A surface rich in charged side chains is well solvated, and a binder must compensate for the water it displaces there. The target here, a transporter associated domain-containing protein from Gammaproteobacteria, poses this problem with a site that mixes charged, polar and nonpolar groups across strands, helices and loops. All structures and effects on binding described below come from computation rather than measurement, and may be mistaken.

Target sequence: EVEPIRQLSRHTYAVSALTDIEKFNAFFATEFTDEEVDTFGGLVMQAFGHLPQRGEQIEFEQMDVKVTSADNRRLIQLRVTVSDEQLERMESRLVEAEEE

Starting nanobody: QVQLQESGGGLVQAGGSLRLSCAVSGSIFSINTMDWYRQAPGKQRELVASLVSSGSTDYADSVKGRFTITRDNAKNTVYLQMNSLKPEDTAVYYCHAYNLGLGPGAPPGKYWGQGTQVTVSS

Backbone model:
């Protein structure tokens, strides 16, 4: 029932901090890797350099990432906004993966 | 398995209206983002209107206030109501569906219709 990635609008998505990096990459057409973290929230915390509070925002690999929910110890939910160019890449990967 | 079929195009005088329909075959219609694109001769295809499964809509600036995208999940159909048409709206209009691949059993995919011609005469 709980969806790790939900589309809010054409360019905006609600993303659980617990989303696997592999799942994130497959959906957003990105190529993130890391030896120590397995989740998108972990990558975002590394990018901030601290545990961000709700409302903090960072540009992460040409995506805008805003913290929509966090507690004192961890990120819970993020809002990811993608550009038109990112959307085109996301769509292009789906088309190629679908072909015969 | 998913097929998109546009209808409702045609010739109309400037200032007139048309309603385009896009019928979607397949049971996954309600989870797709449904878009309308258009392509005029010699130009790149451009997004006109988008309706995500949550109900959020987005429109190109050139059509805001004149075009309305809606969907009828019971009929698996998305509509584009086009009012106050201008000659520059002349194009082939394409229905587009975009499956996000979220959740179990929702295969990712991108689907295009074959297009319907809209011609607006002065």
């Amino acid at each position: 029932e709980v969806e790790p990635i939900r589309q809010l609008s054409r360019h905006t998505y609600a993303v659980s901090a617990l989303t696997d990096i592999e799942k994130f990459n497959a959906f957003f057409a990105t190529e993130f890797t890391d030896e120590e973290v397995d989740t998108f929230g972990g990558l975002v915390m590394q990018a901030f350099g601290h545990l961000p509070q709700r409302g903090e925002q960072i540009e992460f690999e040409q995506m805008d990432v805003k913290v929509t929910s966090a507690d004192n110890r961890r990120l819970i939910q993020l809002r990811v906004t993608v550009s038109d160019e990112q959307l085109e890449r996301m769509e292009s990967r789906l088309v190629e993966a679908e072909e015969e | 398995q998913v097929q998109l079929q546009e209808s409702g195009g045609g010739l109309v005088q400037a200032g007139g209206s048309l309603r385009l329909s896009c019928a979607v075959s397949g049971s996954i219609f309600s989870i797709n983002t449904m878009d309308w694109y258009r392509q005029a001769p010699g130009k790149q295809r451009e997004l006109v209107a988008s309706l995500v499964s949550s109900g959020s809509t987005d429109y190109a600036d050139s059509v805001k206030g004149r075009f309305t995208i809606t969907r009828d999940n019971a009929k698996n159909t998305v509509y584009l109501q086009m009012n106050s048409l201008k000659p520059e709206d002349t194009a082939v209009y394409y229905c587009h569906a975009y499956n996000l691949g979220l959740g179990p059993g929702a295969p990712p995919g991108k689907y295009w219709g074959q297009g319907t011609q809209v011609t607006v005469s002065s």

Residues are numbered sequentially along each chain, not by an antibody scheme. Each round modifies the incumbent, the best design so far.

Round 1 makes the replacement Tyr111Arg in CDR3, and predicted binding is improved. The starting nanobody has no reliable pose for comparison, but Arg111 forms a salt bridge with target Glu99, lies against Ala97 and hydrogen-bonds to its backbone. A cation plausibly suits this acidic tail. The variant becomes the incumbent.

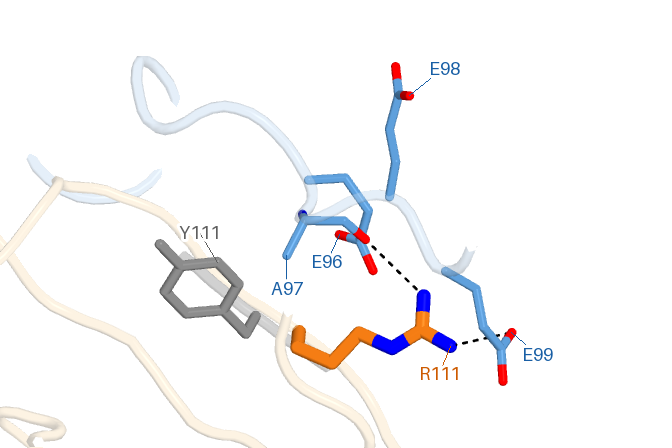
Tyr111Arg beside target Glu96 to Glu99, with the old side chain gray, the new one orange and target residues blue. These views use one predicted model apiece and draw its polar contacts as dashes; some don't hold up in repeat predictions, and the text doesn't count them.

Round 2 combines Thr33Asn in CDR1, Asp58Glu in CDR2 and Lys110Phe in CDR3, and predicted affinity rises sharply. Position 33 only grazes target Gln7, before and after. Where Asp58 scarcely reached the target, the longer Glu58 hydrogen-bonds to Ser9 and His11. Phe110 gives up lysine's hydrogen bond to the target's Glu91 backbone, but extends its packing from Leu94 and Glu96 to Glu91 and Val95, keeping main-chain bonds with Val95 and Ala97. The credit cannot be apportioned, and all three replacements are carried forward.

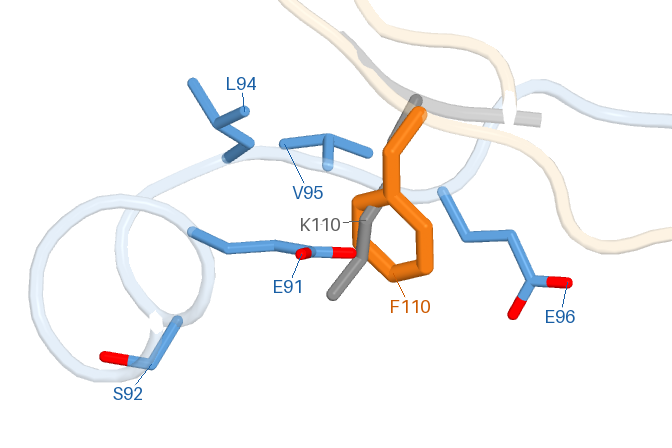
Lys110Phe with target Glu91, Leu94, Val95 and Glu96.

In round 3, Asp35Trp, Glu58Gln and Tyr98Ser, one in each CDR, are together computed to be strongly unfavorable. No dependable pose results. In the incumbent, Asp35 forms a salt bridge with target Arg10, Glu58 bonds to Ser9 and His11, and Tyr98 rests on Arg10 while bonding to Gln7. Removing two carboxylates and an aromatic ring probably dismantles the arginine's surroundings.

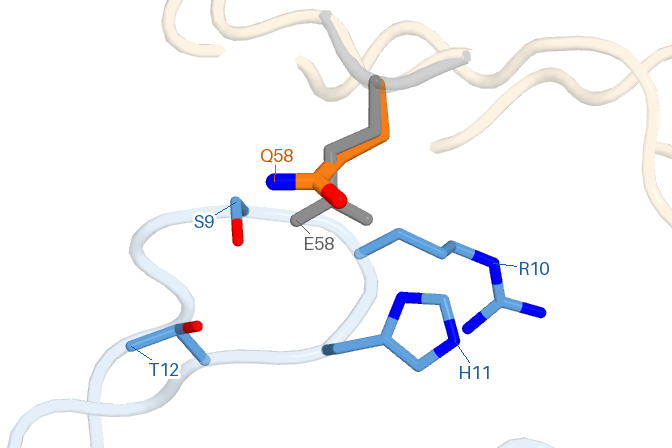
Glu58Gln laid onto the incumbent's pose, near target Ser9 to Thr12.

Round 4 tries Gly26Leu in CDR1, and the variant is predicted to bind far worse. Neither residue holds a target contact. Elsewhere, target Arg10 exchanges packing against binder Asp35 and Ser50 for contacts with Tyr37 and Leu47. The effect appears indirect, perhaps through a loop conformation that needs glycine.

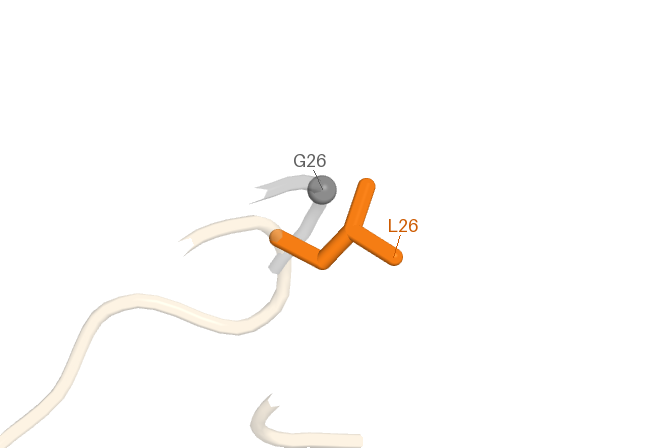
Gly26Leu, with the old binder laid onto the new pose and no target residue near enough to draw.

With Pro107Tyr in CDR3, round 5 sees predicted affinity fall. This position also makes no lasting contact in either form. Binder Tyr98 and Leu100 gain packing against target Leu94, but binder His96 loses its hydrogen bond to Glu91. Proline may help hold the loop's shape.

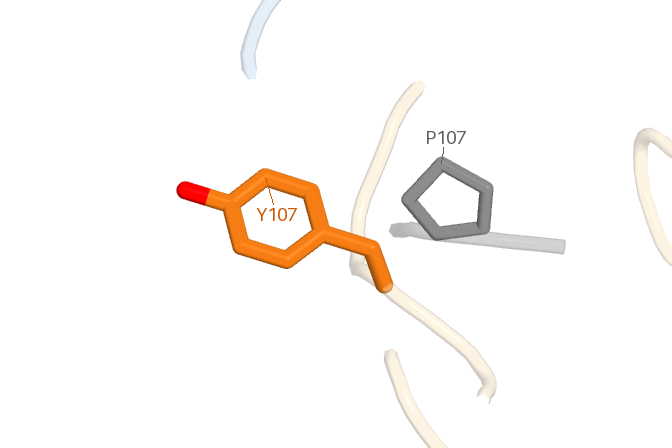
Pro107Tyr, with no target residue near enough to draw.

Round 6 introduces Ser56Val in CDR2, which is computed to be favorable. Both side chains lie against target Ser9, but valine offers more nonpolar surface, which may fit more snugly. Binder Tyr98 also gains a hydrogen bond to target Arg10, while Glu58 stops packing against that arginine. This variant is the new incumbent.

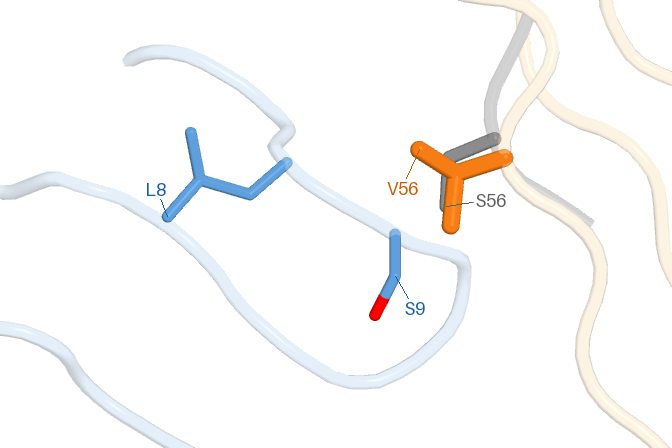
Ser56Val beside target Leu8 and Ser9.

Round 7 applies Asn33Thr, Leu100Phe and Phe110Lys, and predicted binding is greatly reduced. Thr33 gains a hydrogen bond to target Gln7. In CDR3, Leu100 sat against target Gln7, Tyr13 and Phe27, whereas the bulkier Phe100 keeps only Phe27 and turns to Met90, Glu91 and Leu94. Lys110 packs less widely than phenylalanine and lacks the main-chain bond to Ala97. Either CDR3 change could contribute to the loss.

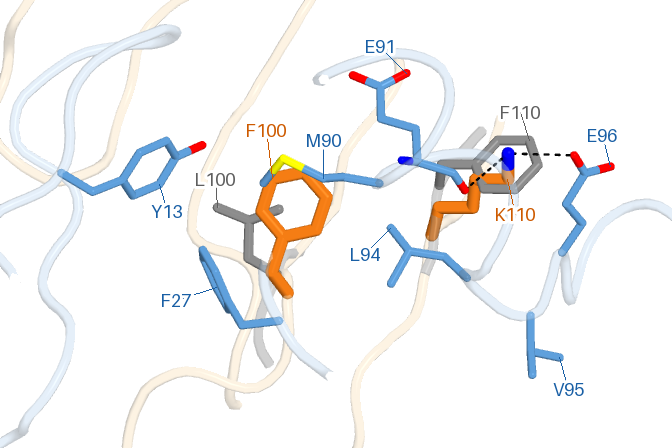
Phe110Lys and Leu100Phe with target Tyr13, Phe27, Met90, Glu91 and Leu94.

Asn33Thr, Val52Thr and Phe110Arg make up round 8, and the variant is far inferior by the score. It cannot be placed reliably on the target. The incumbent's Val52, in CDR2, fits against target Gln7, Ser9 and Arg10, so making both it and Phe110 polar may weaken two packing sites at once.

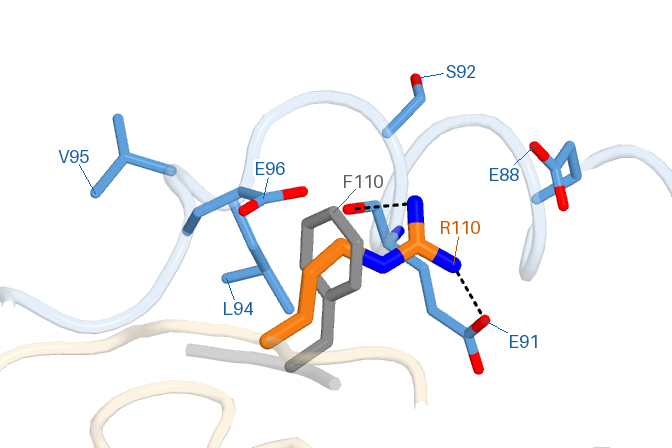
Phe110Arg with target Glu88, Glu91 and Leu94 to Glu96.

Round 9 brings Val52Tyr, Asn99Phe and Leu102Asn, and predicted affinity falls steeply. Again no trustworthy pose emerges. Binder Asn99 only brushed target Leu94, but Leu102 in CDR3 covered Ile5, Arg6 and Phe27. An amide probably suits that largely nonpolar patch poorly, and tyrosine may crowd the space that held Val52.

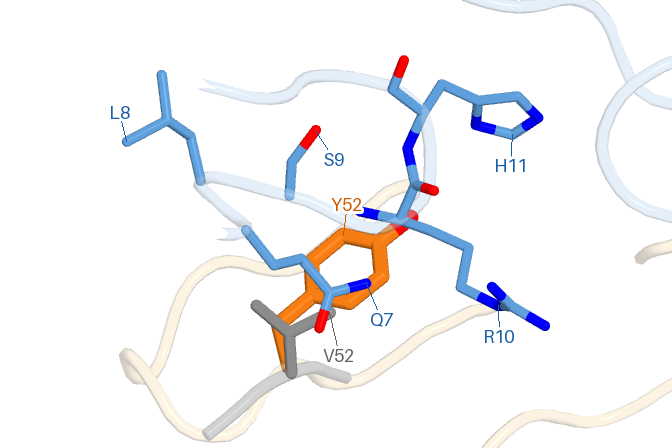
Val52Tyr laid onto the incumbent's pose, near target Gln7 to His11.

Val52Ile, in round 10, leaves predicted binding essentially unchanged. Isoleucine keeps contact with target Gln7 and Ser9 but leaves Arg10, against which binder Glu58 now packs. One extra carbon seems tolerable without being useful, and Val52 stays.

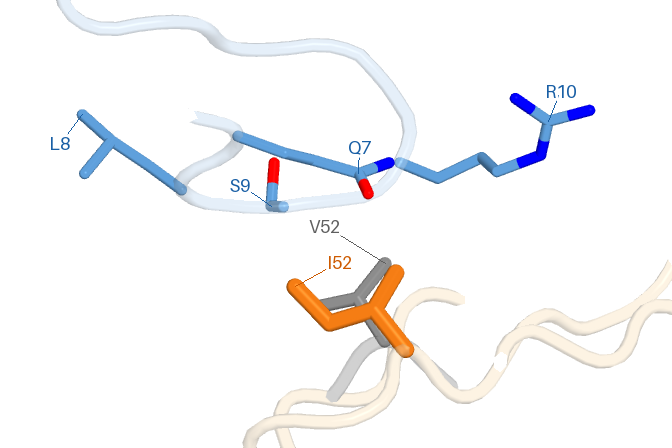
Val52Ile beside target Gln7 to Arg10.

Round 11 alters CDR3 with Leu102Val, Gly103Tyr and Pro108Phe, and the variant is predicted to bind worse. The shorter Val102 loses leucine's contacts with target Ile5, Arg6 and Phe27. The new rings replace marginal contacts and appear to offer little compensation: Tyr103 finds no stable partner, and Phe108 merely skims target Val95.

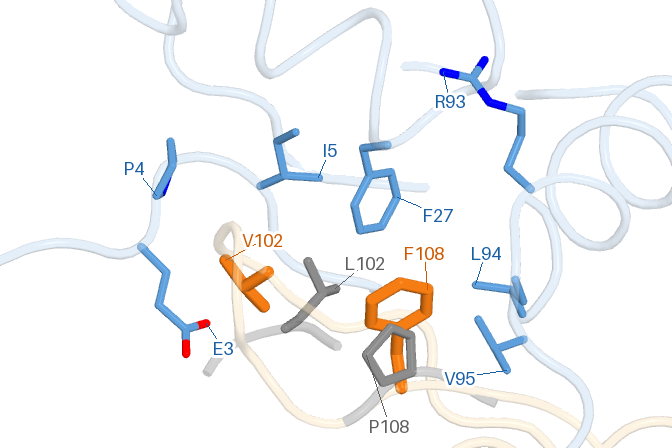
Leu102Val and Pro108Phe with target Ile5, Phe27, Leu94 and Val95.

Round 12 makes the reversion Arg111Tyr, which is computed to be roughly neutral. Arginine's salt bridges with target Glu96 and Glu99 disappear, tyrosine makes no lasting contact, and binder Phe110 loses its main-chain bonds. The contacts do not explain why this costs so little, though the replacements kept since round 1 may make arginine dispensable. The incumbent retains Arg111.

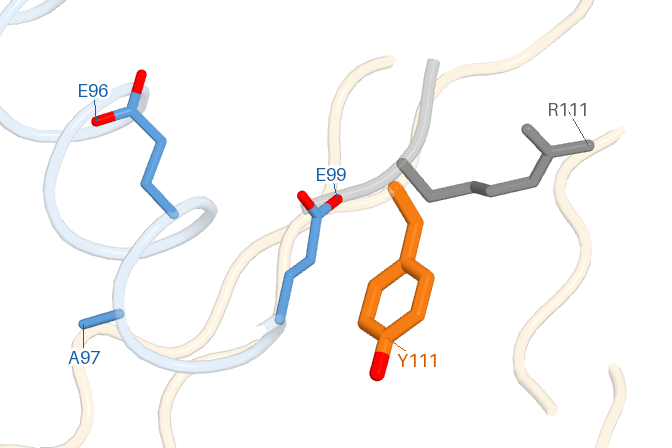
Arg111Tyr with target Glu96, Ala97 and Glu99.

In round 13, Leu102Ile leaves predicted affinity about level. The isomer keeps target Phe27 but releases Ile5 and Arg6, while the backbone of binder Gly103 gains a possibly compensating hydrogen bond to target Glu3. Leu102 is kept.

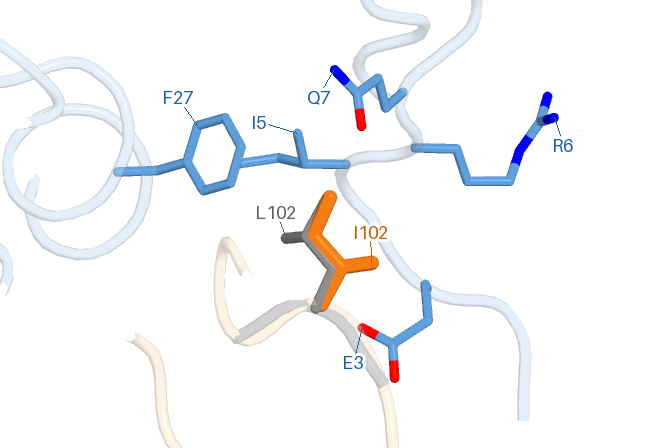
Leu102Ile with target Glu3, Ile5, Arg6 and Phe27.

Round 14 tests Phe110Arg alone, and predicted binding is reduced. Arginine preserves the main-chain bonds and forms salt bridges with target Glu88 and Glu91, but gives up packing against Val95 and Glu96. Binder His96 also loses its hydrogen bond to Glu91, and Arg111 its bridge to Glu99. The new ion pairs apparently do not repay what is lost.

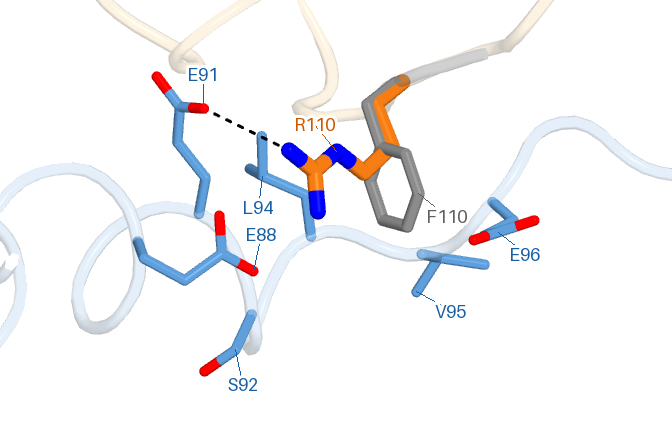
Phe110Arg among target Glu88, Glu91, Leu94, Val95 and Glu96.

Round 15 places Gly109Pro in CDR3, a replacement computed to be highly unfavorable. Glycine had only glancing contact with target Leu94 and Val95, and proline has none that persists. Farther off, binder Tyr98 loses its bond to target Arg10, and Leu102 leaves Ile5 and Arg6, suggesting that proline's restricted backbone distorts the loop.

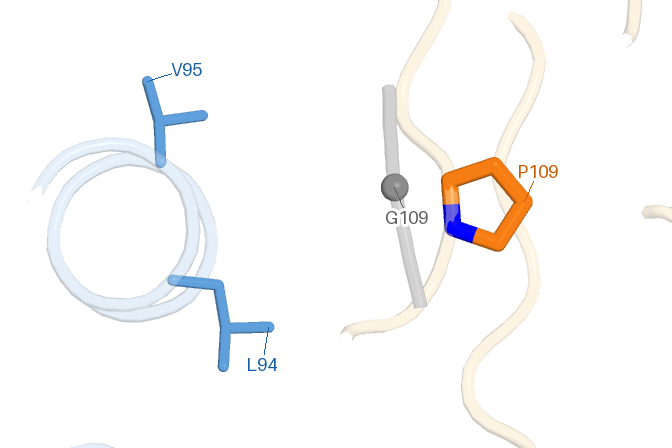
Gly109Pro near target Leu94 and Val95.

Round 16 joins Val52Trp, Glu58His and Gly109Arg, and the variant is predicted to bind much worse. No credible pose is found. Tryptophan may be too large for valine's place against target Gln7, Ser9 and Arg10, histidine may not reproduce glutamate's hydrogen bonds, and losing glycine may strain CDR3. These causes cannot be separated.

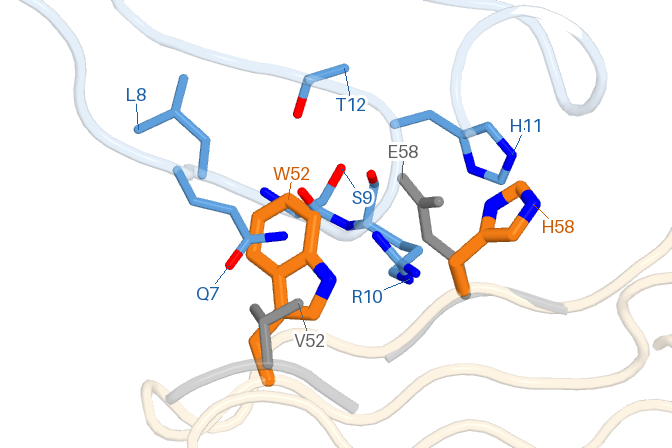
Val52Trp and Glu58His laid onto the incumbent's pose, near target Gln7 to Thr12.

The best design is thus the one from round 6, carrying Thr33Asn, Ser56Val, Asp58Glu, Lys110Phe and Tyr111Arg. It is far superior to the start by the score, and its interface is modelled with confidence.

Final sequence: QVQLQESGGGLVQAGGSLRLSCAVSGSIFSINNMDWYRQAPGKQRELVASLVSSGVTEYADSVKGRFTITRDNAKNTVYLQMNSLKPEDTAVYYCHAYNLGLGPGAPPGFRWGQGTQVTVSS

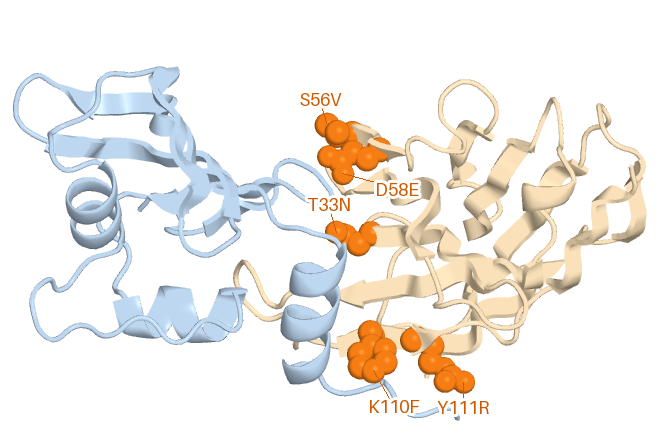
The final complex, with the target pale blue, the binder pale orange and side chains that differ from the start as orange spheres.

The predictions favor a binder that engages three parts of this target. Around target Gln7 to His11, they favor carboxylates at binder positions 35 and 58, a tyrosine at 98 and compact aliphatic side chains at 52 and 56. For the patch around target Phe27, they favor leucine at binder position 100 and leucine or isoleucine at 102. Along the target's C-terminal stretch, binder His96 bonds to Glu91, and phenylalanine at 110 does better than arginine despite the nearby acids. Arg111 complements the tail but appears optional in the finished interface.

The predictions disfavor leucine for binder Gly26, tyrosine for Pro107 and proline for Gly109, although these positions make little or no contact. They also weigh against aromatic bulk at 52, a shorter or polar side chain at 102, and removing the acids around target Arg10, though these warnings rest only on combined replacements.